# Antibody binding to sporulation initiation phosphotransferase F

How can an antibody grip a surface where charged, polar and greasy side chains lie together? It must cover the hydrophobic groups while replacing the hydrogen bonds that buried polar groups lose with water. A largely helical site on sporulation initiation phosphotransferase F, from Planctomycetota, poses this problem.

Target sequence: MVLEYPCLLITDDDRDLRETLQEVFQPLGFRTILAANGAEAVEIVRREPVHLALLDLHMPKLSGLEAIRRVKELQSRLPCILMSAALDEDIKEEAKRAQVFSVHAKPISFRDITSVVNDAMWQTYQWS

Starting antibody Fv (VH and VL): VH: QITLKESGPTLVKPTQTLTLTCTVSGFSFSGSYYNWIRQPPGKALEWLGVILSSGVLKYNAAFMSRLTITKDNSKNQVVLTMNNMDPVDTATYYCARMSREQGEPLSDYWGQGTLVTVSS VL: DIQMTQSPSSLSASVGDRVTITCKASQDIDIRLAWYQQKPGKAPKLLIYDADKRDTGVPDRFSGSGYGTDFTFTISSLQPEDIATYFCQQLYDLPYTFGQGTKLEIK

Here is the predicted structure of the unmutated complex.
Amino acid sequence: MVLEYPCLLITDDDRDLRETLQEVFQPLGFRTILAANGAEAVEIVRREPVHLALLDLHMPKLSGLEAIRRVKELQSRLPCILMSAALDEDIKEEAKRAQVFSVHAKPISFRDITSVVNDAMWQTYQWS
Amino acid sequence: QITLKESGPTLVKPTQTLTLTCTVSGFSFSGSYYNWIRQPPGKALEWLGVILSSGVLKYNAAFMSRLTITKDNSKNQVVLTMNNMDPVDTATYYCARMSREQGEPLSDYWGQGTLVTVSS
Amino acid sequence: DIQMTQSPSSLSASVGDRVTITCKASQDIDIRLAWYQQKPGKAPKLLIYDADKRDTGVPDRFSGSGYGTDFTFTISSLQPEDIATYFCQQLYDLPYTFGQGTKLEIK
């Protein structure tokens, strides 16, 4: 499959962060879709071809980990990157079992999150 | 002129932790991916894991509970740590660069390998 | 895990012969397959990637083909320096498993 404008789903209940991440990734060749919570993220994956998902762990309605489990039932190979303000060993272990691409503590610099996104897109689709 | 060289102990006792260091020269270290792969004597190659340029780690699930890969960009080093070694882990251990330039995560440059024997 | 099965396990051929080695995947891996050459006491060397593309500097006598589950590696005219064990590796899904190898000898 030739992937020209991959779809990046950005899920975080912080509107300023969602919009800032959109501004970071759109010039890099992504079509971005924003979700304010995990339930919205799952619904977007059900109806849209999503290629990469960024998710915060703590969100209203549905946590980032639970959202990842559900989106992987819909697209088992969808790379998901989890972000958390409070990252401990239990969360890391649970994320491994959910087969997330990677887990990162907040705050994360835009250079670092861009590097992780580039790795995920390369590993999964050989897109650059 | 690109070289990778594995270094570390050649003999390890059961239950001990193995630490191997891969030193890389002759190209940009931080922009590449690095695999660890092993080969038990007379047997097939086993892929252990990869550290990506972001520092993200991908592991063979069979080793996830006892395997860690780290890198030090200032020293051009990739480090494999493997806990709770067993005689079945006796193998030649290779580090290899995984290229991003040819559309696949291909292992295009390999170190010479180091034999690690796990024995009482 | 995706299992890779090579055939034959070993073979003997004369200089100038055409040599064919096959690799079968336990599931569809598209074209995500590489072939390596390993000489005794040495690290493997990449020969073929994406099932049919030669790595830089690899002689034209080495070629690959295949799609899905069935892959073929060919040496069109065997040379004395081609004595080695040949491995396939799938690059479709983790862990990136290898075939068990095919030992090639010259008669």

Numbering is sequential along each chain and follows no antibody scheme. Binder residues carry VH or VL; all others belong to the target. Every structure and binding effect here is computed, and only experiments could confirm them.

Initially, CDR-H1 and CDR-H2 meet the helix bearing Asp119, CDR-H3 rests against Trp122, and CDR-L3 reaches Arg77 and Gln123. Each candidate is made from, and compared with, the working design, meaning the best so far.

1. Does VH G55S enhance binding to the target? No, it sharply reduces predicted binding. VH Gly55, in CDR-H2, has no stable target contact, yet with serine the complex cannot be modelled reliably. The loop may need a backbone shape that glycine adopts more easily.

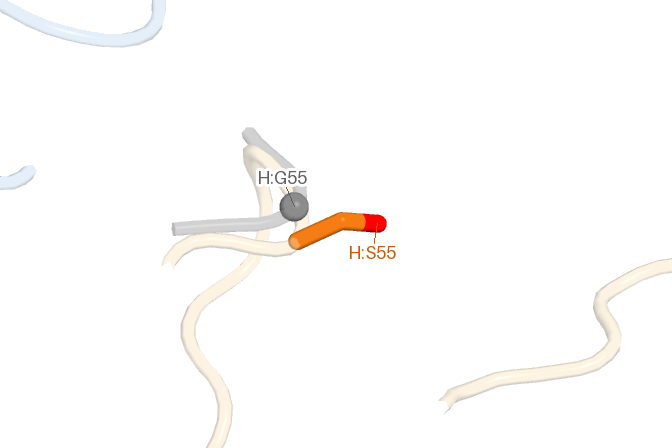
VH G55S, with the old residue gray and the new orange; target residues, blue in other close-ups, are too distant to appear. Only one of the repeated predictions is pictured each time, with dashes for its possible hydrogen bonds; only those that persist from model to model count as bonds in the text.

2. Can VH S54R out-bind the working design? No, it is predicted to fall far short. In CDR-H2, VH Ser54 nestles against Ser115 and Val116 and hydrogen-bonds to Asp119 through both backbone and side chain. Arginine yields no trustworthy pose, probably because it is too bulky here, despite a charge that complements aspartate.

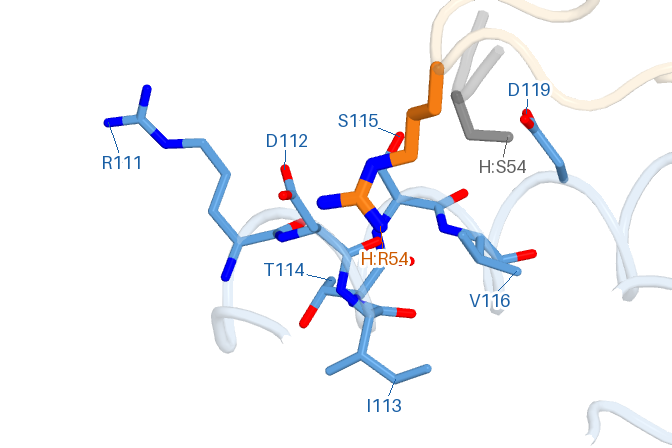
VH S54R laid onto the earlier design's pose, beside target Arg111 through Val116 and Asp119.

3. Should VH P105Q/VL R32S leave binding intact, or change it? The prediction is a change for the worse. VH position 105, in CDR-H3, has no lasting contact either way, and VL position 32, in CDR-L1, only grazes Gln126 before and after. VH Tyr33 loses its packing against Asp119, an indirect effect that cannot be assigned to either mutation.

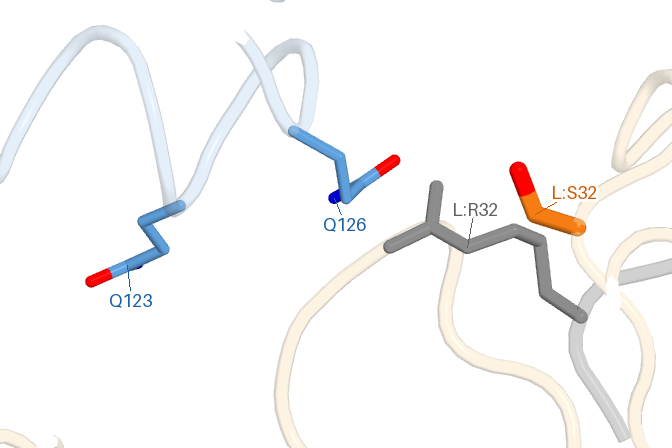
VL R32S with target Gln123 and Gln126.

4. Would VL R32Y outcompete the working design for the target? No, it would be expected to lose. Tyrosine, like arginine, merely brushes Gln126, so the contacts do not explain the decline.

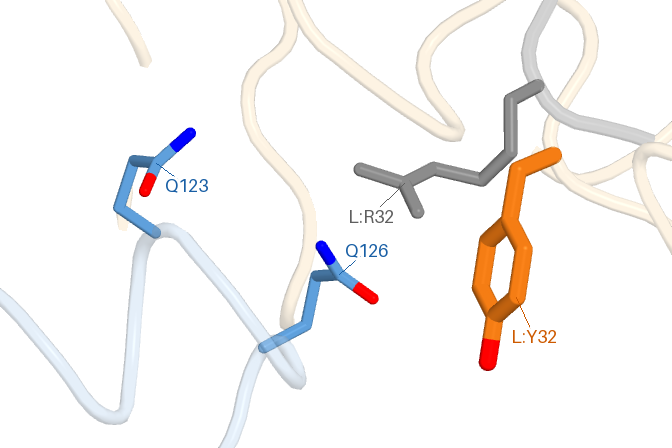
VL R32Y with target Gln123 and Gln126.

5. Would you expect VH S54N to destabilise the complex? Yes, severe destabilisation is predicted. Where serine bonds to Asp119, asparagine leaves no dependable binding arrangement. Its amide can also donate hydrogen bonds, which suggests that polarity is insufficient without the size and geometry to fit against the helix.

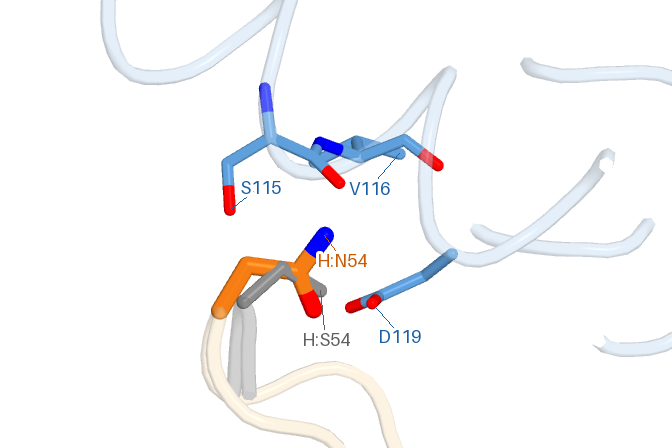
VH S54N laid onto the earlier design's pose, with target Ser115, Val116 and Asp119.

6. Does VH L52F/VL I31E enhance binding? No, predicted binding is about the same. In CDR-H2, phenylalanine keeps leucine's contacts with Asp119 and Gln123 and adds Phe101, while VL position 31, in CDR-L1, stays unengaged. At Gln123, VL Leu94 gains packing and VL Tyr96 loses a hydrogen bond. Gains and losses may cancel, and neither mutation is kept.

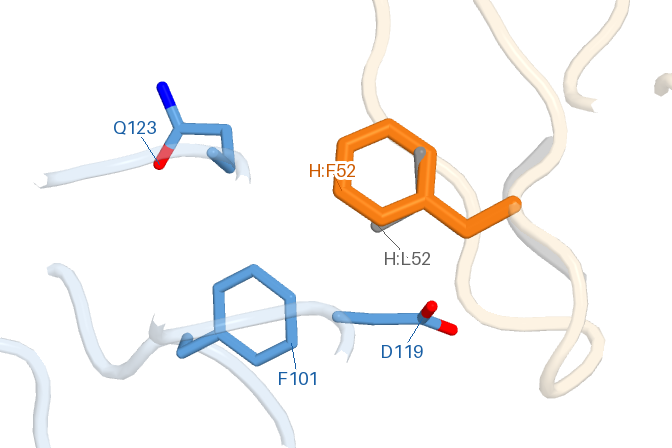
VH L52F with target Phe101, Asp119 and Gln123.

7. Can VH R100P out-bind the working design? Yes, it is predicted to, and it becomes the working design. Both arginine and proline lie against Trp122 from this CDR-H3 position. Proline may help by restraining the loop while offering the indole a compact, uncharged surface.

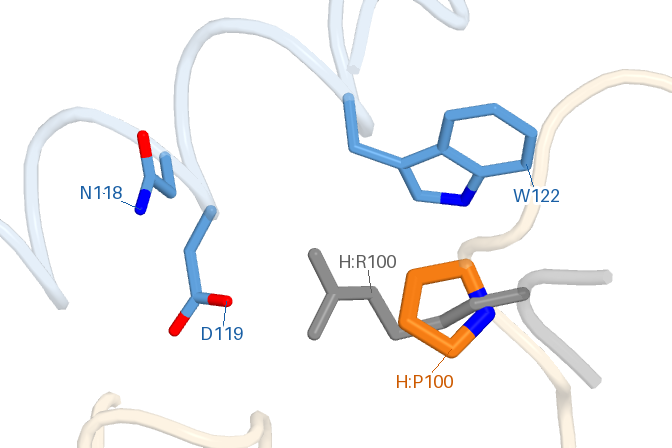
VH R100P with target Asn118, Asp119 and Trp122.

8. Should VH S54T/P100A leave binding intact, or change it? Computed binding changes greatly for the worse. The original residues engage Asp119 and Trp122 respectively, but the candidate has no credible pose. Threonine's extra methyl may crowd the helix, and alanine may loosen CDR-H3; their effects cannot be separated.

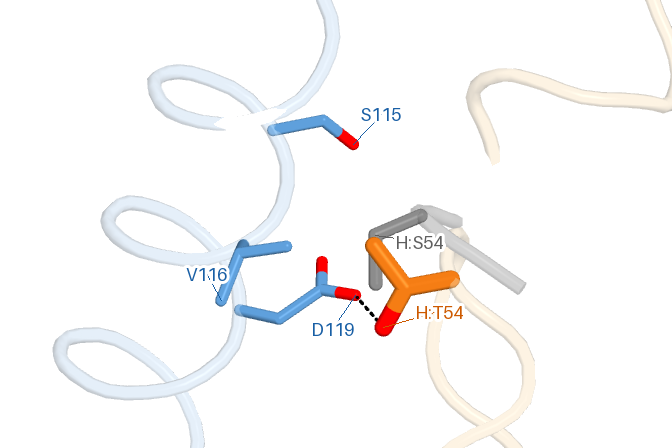
VH S54T with target Ser115, Val116 and Asp119.

9. Would VL R32K outcompete the working design? No, it is predicted to lose. VL Arg32 now packs against Gln126, which lysine hardly reaches, and VH Tyr33 and VH Leu52 lose their packing with Gln123. Since the charge is preserved, arginine's reach or flat guanidinium group probably matters.

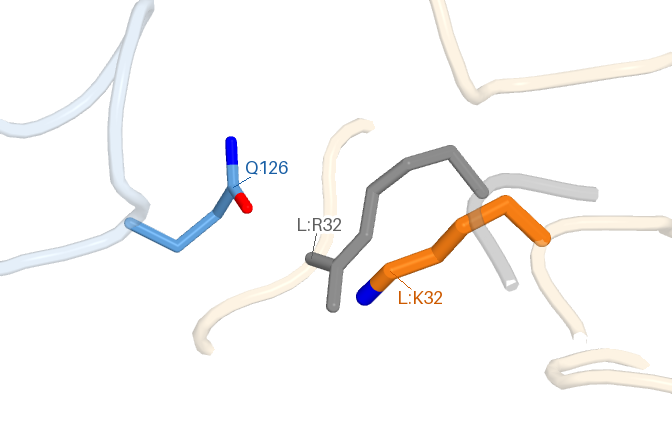
VL R32K with target Gln126.

10. Would you expect VH E101D to destabilise the complex? Yes, the modelled complex is less stable. Either acid only skims Trp122 from CDR-H3, but VH Ser53 loses a backbone hydrogen bond to Asp119. The shorter side chain may act indirectly, altering how the loops sit.

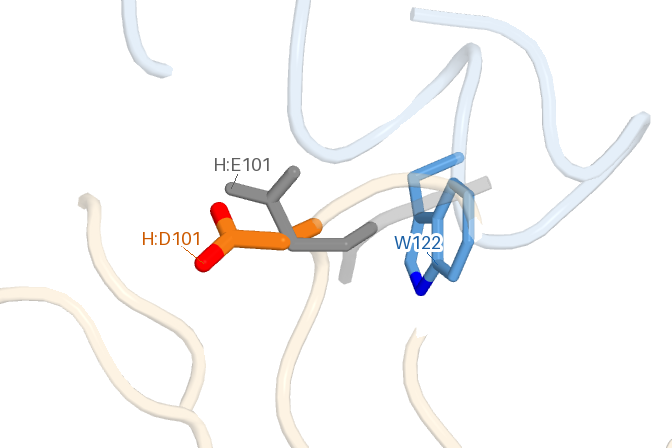
VH E101D with target Trp122.

11. Does VH P100D enhance binding? No, it greatly reduces predicted binding. Aspartate still lies against Trp122. VH Met98 gains packing there and VL Tyr92 gains hydrogen bonds to Arg77, while VH Tyr33 and VH Leu52 lose packing with Gln123. Stripping water from a carboxylate beside the indole, and giving up proline's rigidity, plausibly cost more than the new contacts repay.

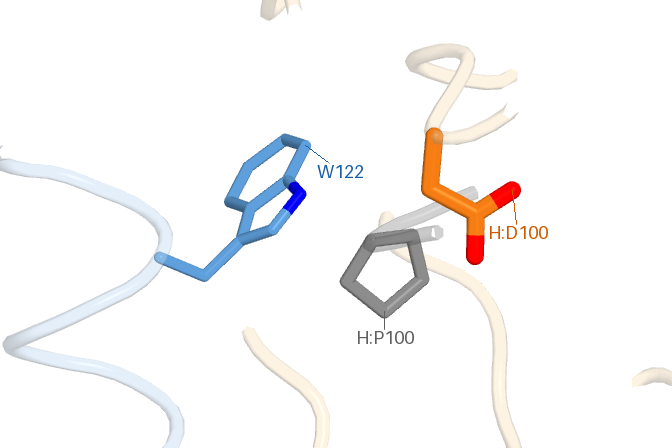
VH P100D with target Trp122.

12. Can VH L52F/L106P out-bind the working design? Yes, by prediction it can, and both mutations are carried forward. Phenylalanine covers Phe101, Asp119 and Gln123, as leucine does by this stage, while proline gives up a glancing CDR-H3 contact with Trp122. VH Met98 gains packing with Trp122, VH Lys58 bonds to the Val100 backbone, and VH Ser53 trades a backbone bond to Asp119 for a side-chain one, although VH Tyr33 leaves Gln123. The interface seems to resettle, and neither mutation can be credited alone.

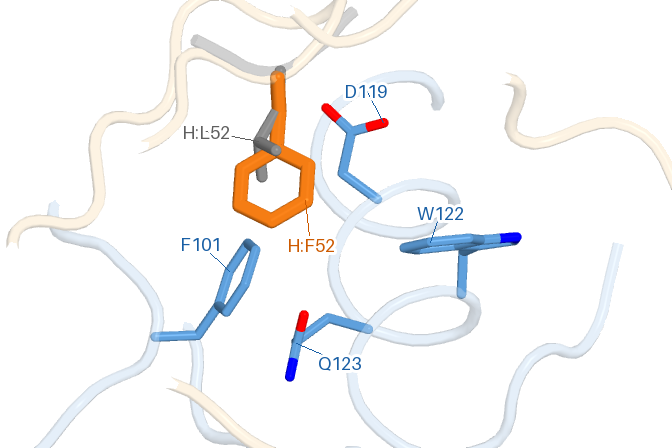
VH L52F with target Phe101, Asp119, Trp122 and Gln123.

13. Should VH F52Y/S53P leave binding intact, or change it? Expect a large change for the worse. The working design has VH Phe52 packed against the target and VH Ser53 bonded to Asp119; the candidate cannot be placed with confidence. Proline removes hydrogen-bond donors and may distort CDR-H2, while tyrosine's hydroxyl may not fit. Either could be responsible.

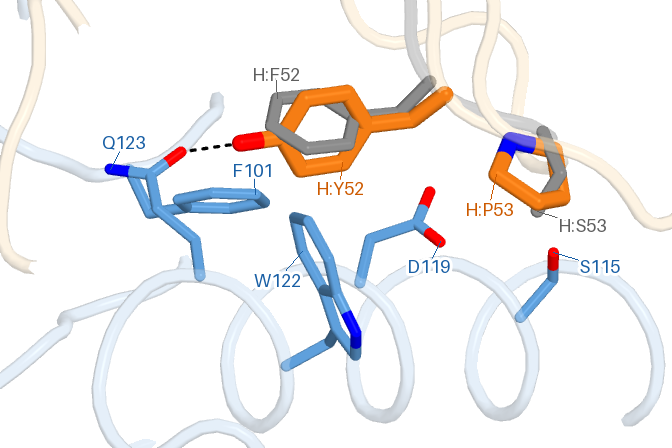
VH F52Y/S53P with target Phe101, Ser115, Asp119, Trp122 and Gln123.

14. Would VH S53R/VL Y92W outcompete the working design? No, the prediction is that it would lose. Arginine replaces serine's hydrogen bond to Asp119 with a salt bridge. In CDR-L3, tryptophan still packs against Arg77 and has a backbone hydrogen bond to it, but lacks tyrosine's side-chain bond. The missing hydroxyl or the cost of ordering a long arginine could account for the loss.

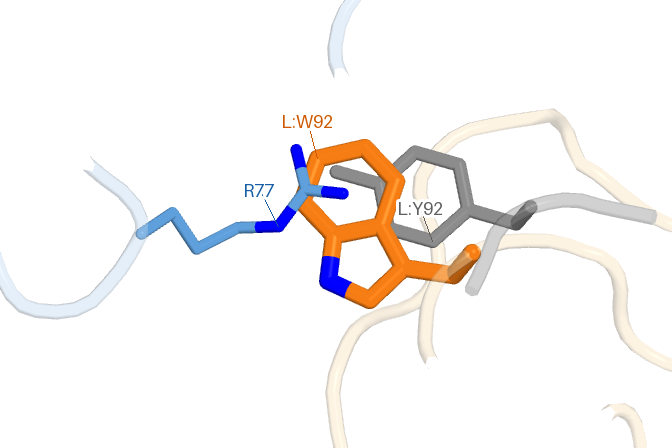
VL Y92W with target Arg77.

15. Would you expect VH D108F to destabilise the complex? No, stabilisation is predicted, and the mutation joins the working design. Neither residue makes sustained target contact from this CDR-H3 position. However, VH Pro106 now packs against Trp122, while VH Gln102 loses a backbone hydrogen bond to Ser128. Phenylalanine may reshape the loop's base so that it covers the tryptophan better.

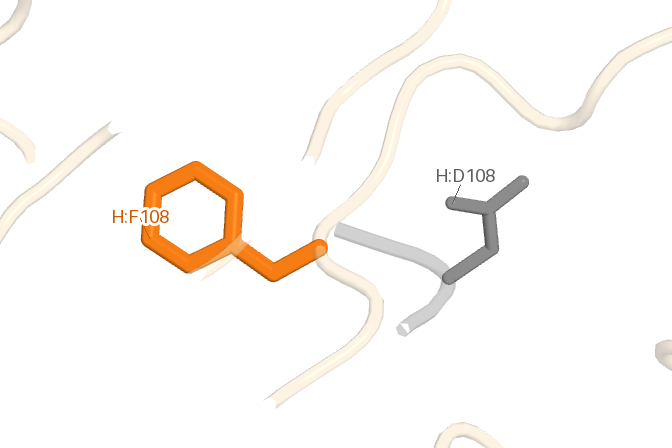
VH D108F, with the old binder laid onto the new pose and no target residue near enough to draw.

16. Does VH S53N enhance binding? No, computed binding is essentially unaltered, and serine stays. Its hydrogen bond to Asp119 gives way to faint contacts between asparagine and both Ser115 and Asp119. That bond appears dispensable, perhaps because Asp119 has other partners.

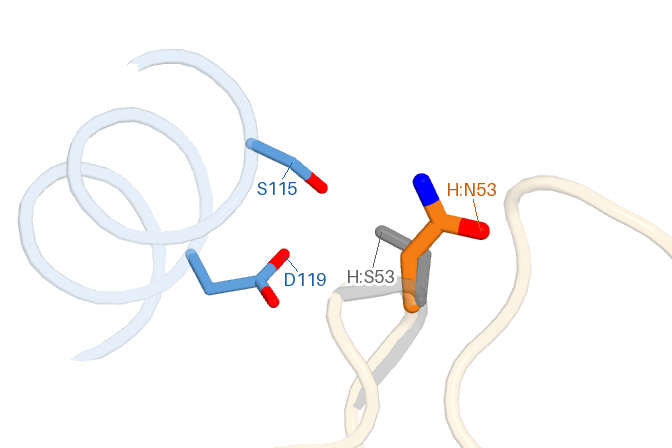
VH S53N with target Ser115 and Asp119.

17. Can VH F52H/S54T out-bind the working design? No, its predicted binding falls far short. Phenylalanine's packing and serine's bonds to Asp119 are replaced by an uncertain pose. Histidine's polarity may suit Phe101 poorly, and threonine may crowd the helix. The earlier results cast suspicion on VH position 54, though threonine is never tested alone.

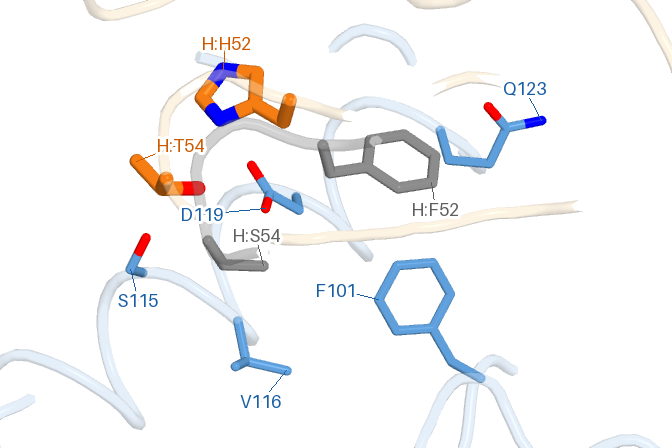
VH F52H/S54T laid onto the earlier design's pose, with target Phe101, Ser115, Val116, Asp119 and Gln123.

The best design is candidate 15, which carries VH L52F/R100P/L106P/D108F. It is predicted to bind far better than the starting antibody, with a confidently modelled interface.

Final sequence: VH: QITLKESGPTLVKPTQTLTLTCTVSGFSFSGSYYNWIRQPPGKALEWLGVIFSSGVLKYNAAFMSRLTITKDNSKNQVVLTMNNMDPVDTATYYCARMSPEQGEPPSFYWGQGTLVTVSS VL: DIQMTQSPSSLSASVGDRVTITCKASQDIDIRLAWYQQKPGKAPKLLIYDADKRDTGVPDRFSGSGYGTDFTFTISSLQPEDIATYFCQQLYDLPYTFGQGTKLEIK

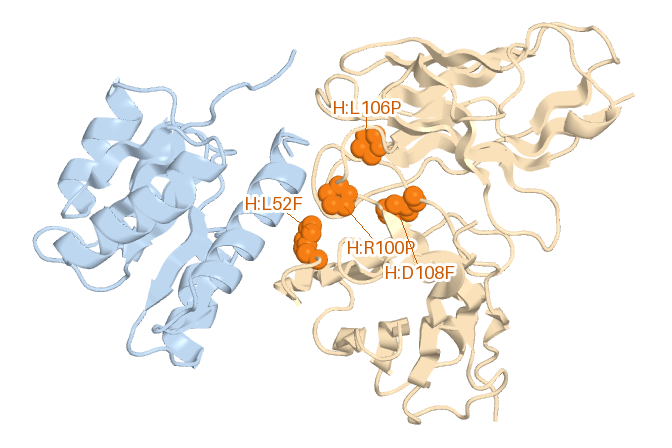
The final complex, with the target pale blue, the binder pale orange and side chains that differ from the start as orange spheres.

What does this target want from a binder? The predictions favor a close-fitting CDR-H2, with small VH Ser54 bonding to Asp119 and VH Gly55 beside it. VH Tyr33 and VH Ser53 also bond to that aspartate, though the latter tolerates asparagine. Hydrophobic VH Phe52 and VH Val56 cover Phe101, while VH Lys58 bonds to the neighbouring backbone.

Around Trp122, they favor compact, nonpolar prolines at VH positions 100 and 106, apparently supported by VH Phe108. The polar contacts are completed by VL Arg32 at Gln126, VL Tyr92 at Arg77 and VL Tyr96 at Gln123.

The predictions argue against enlarging VH Ser54 or VH Gly55, placing charge at VH position 100, shortening VH Glu101 or replacing VL Arg32. They also caution against assuming that a conservative mutation is harmless or that an added contact must help.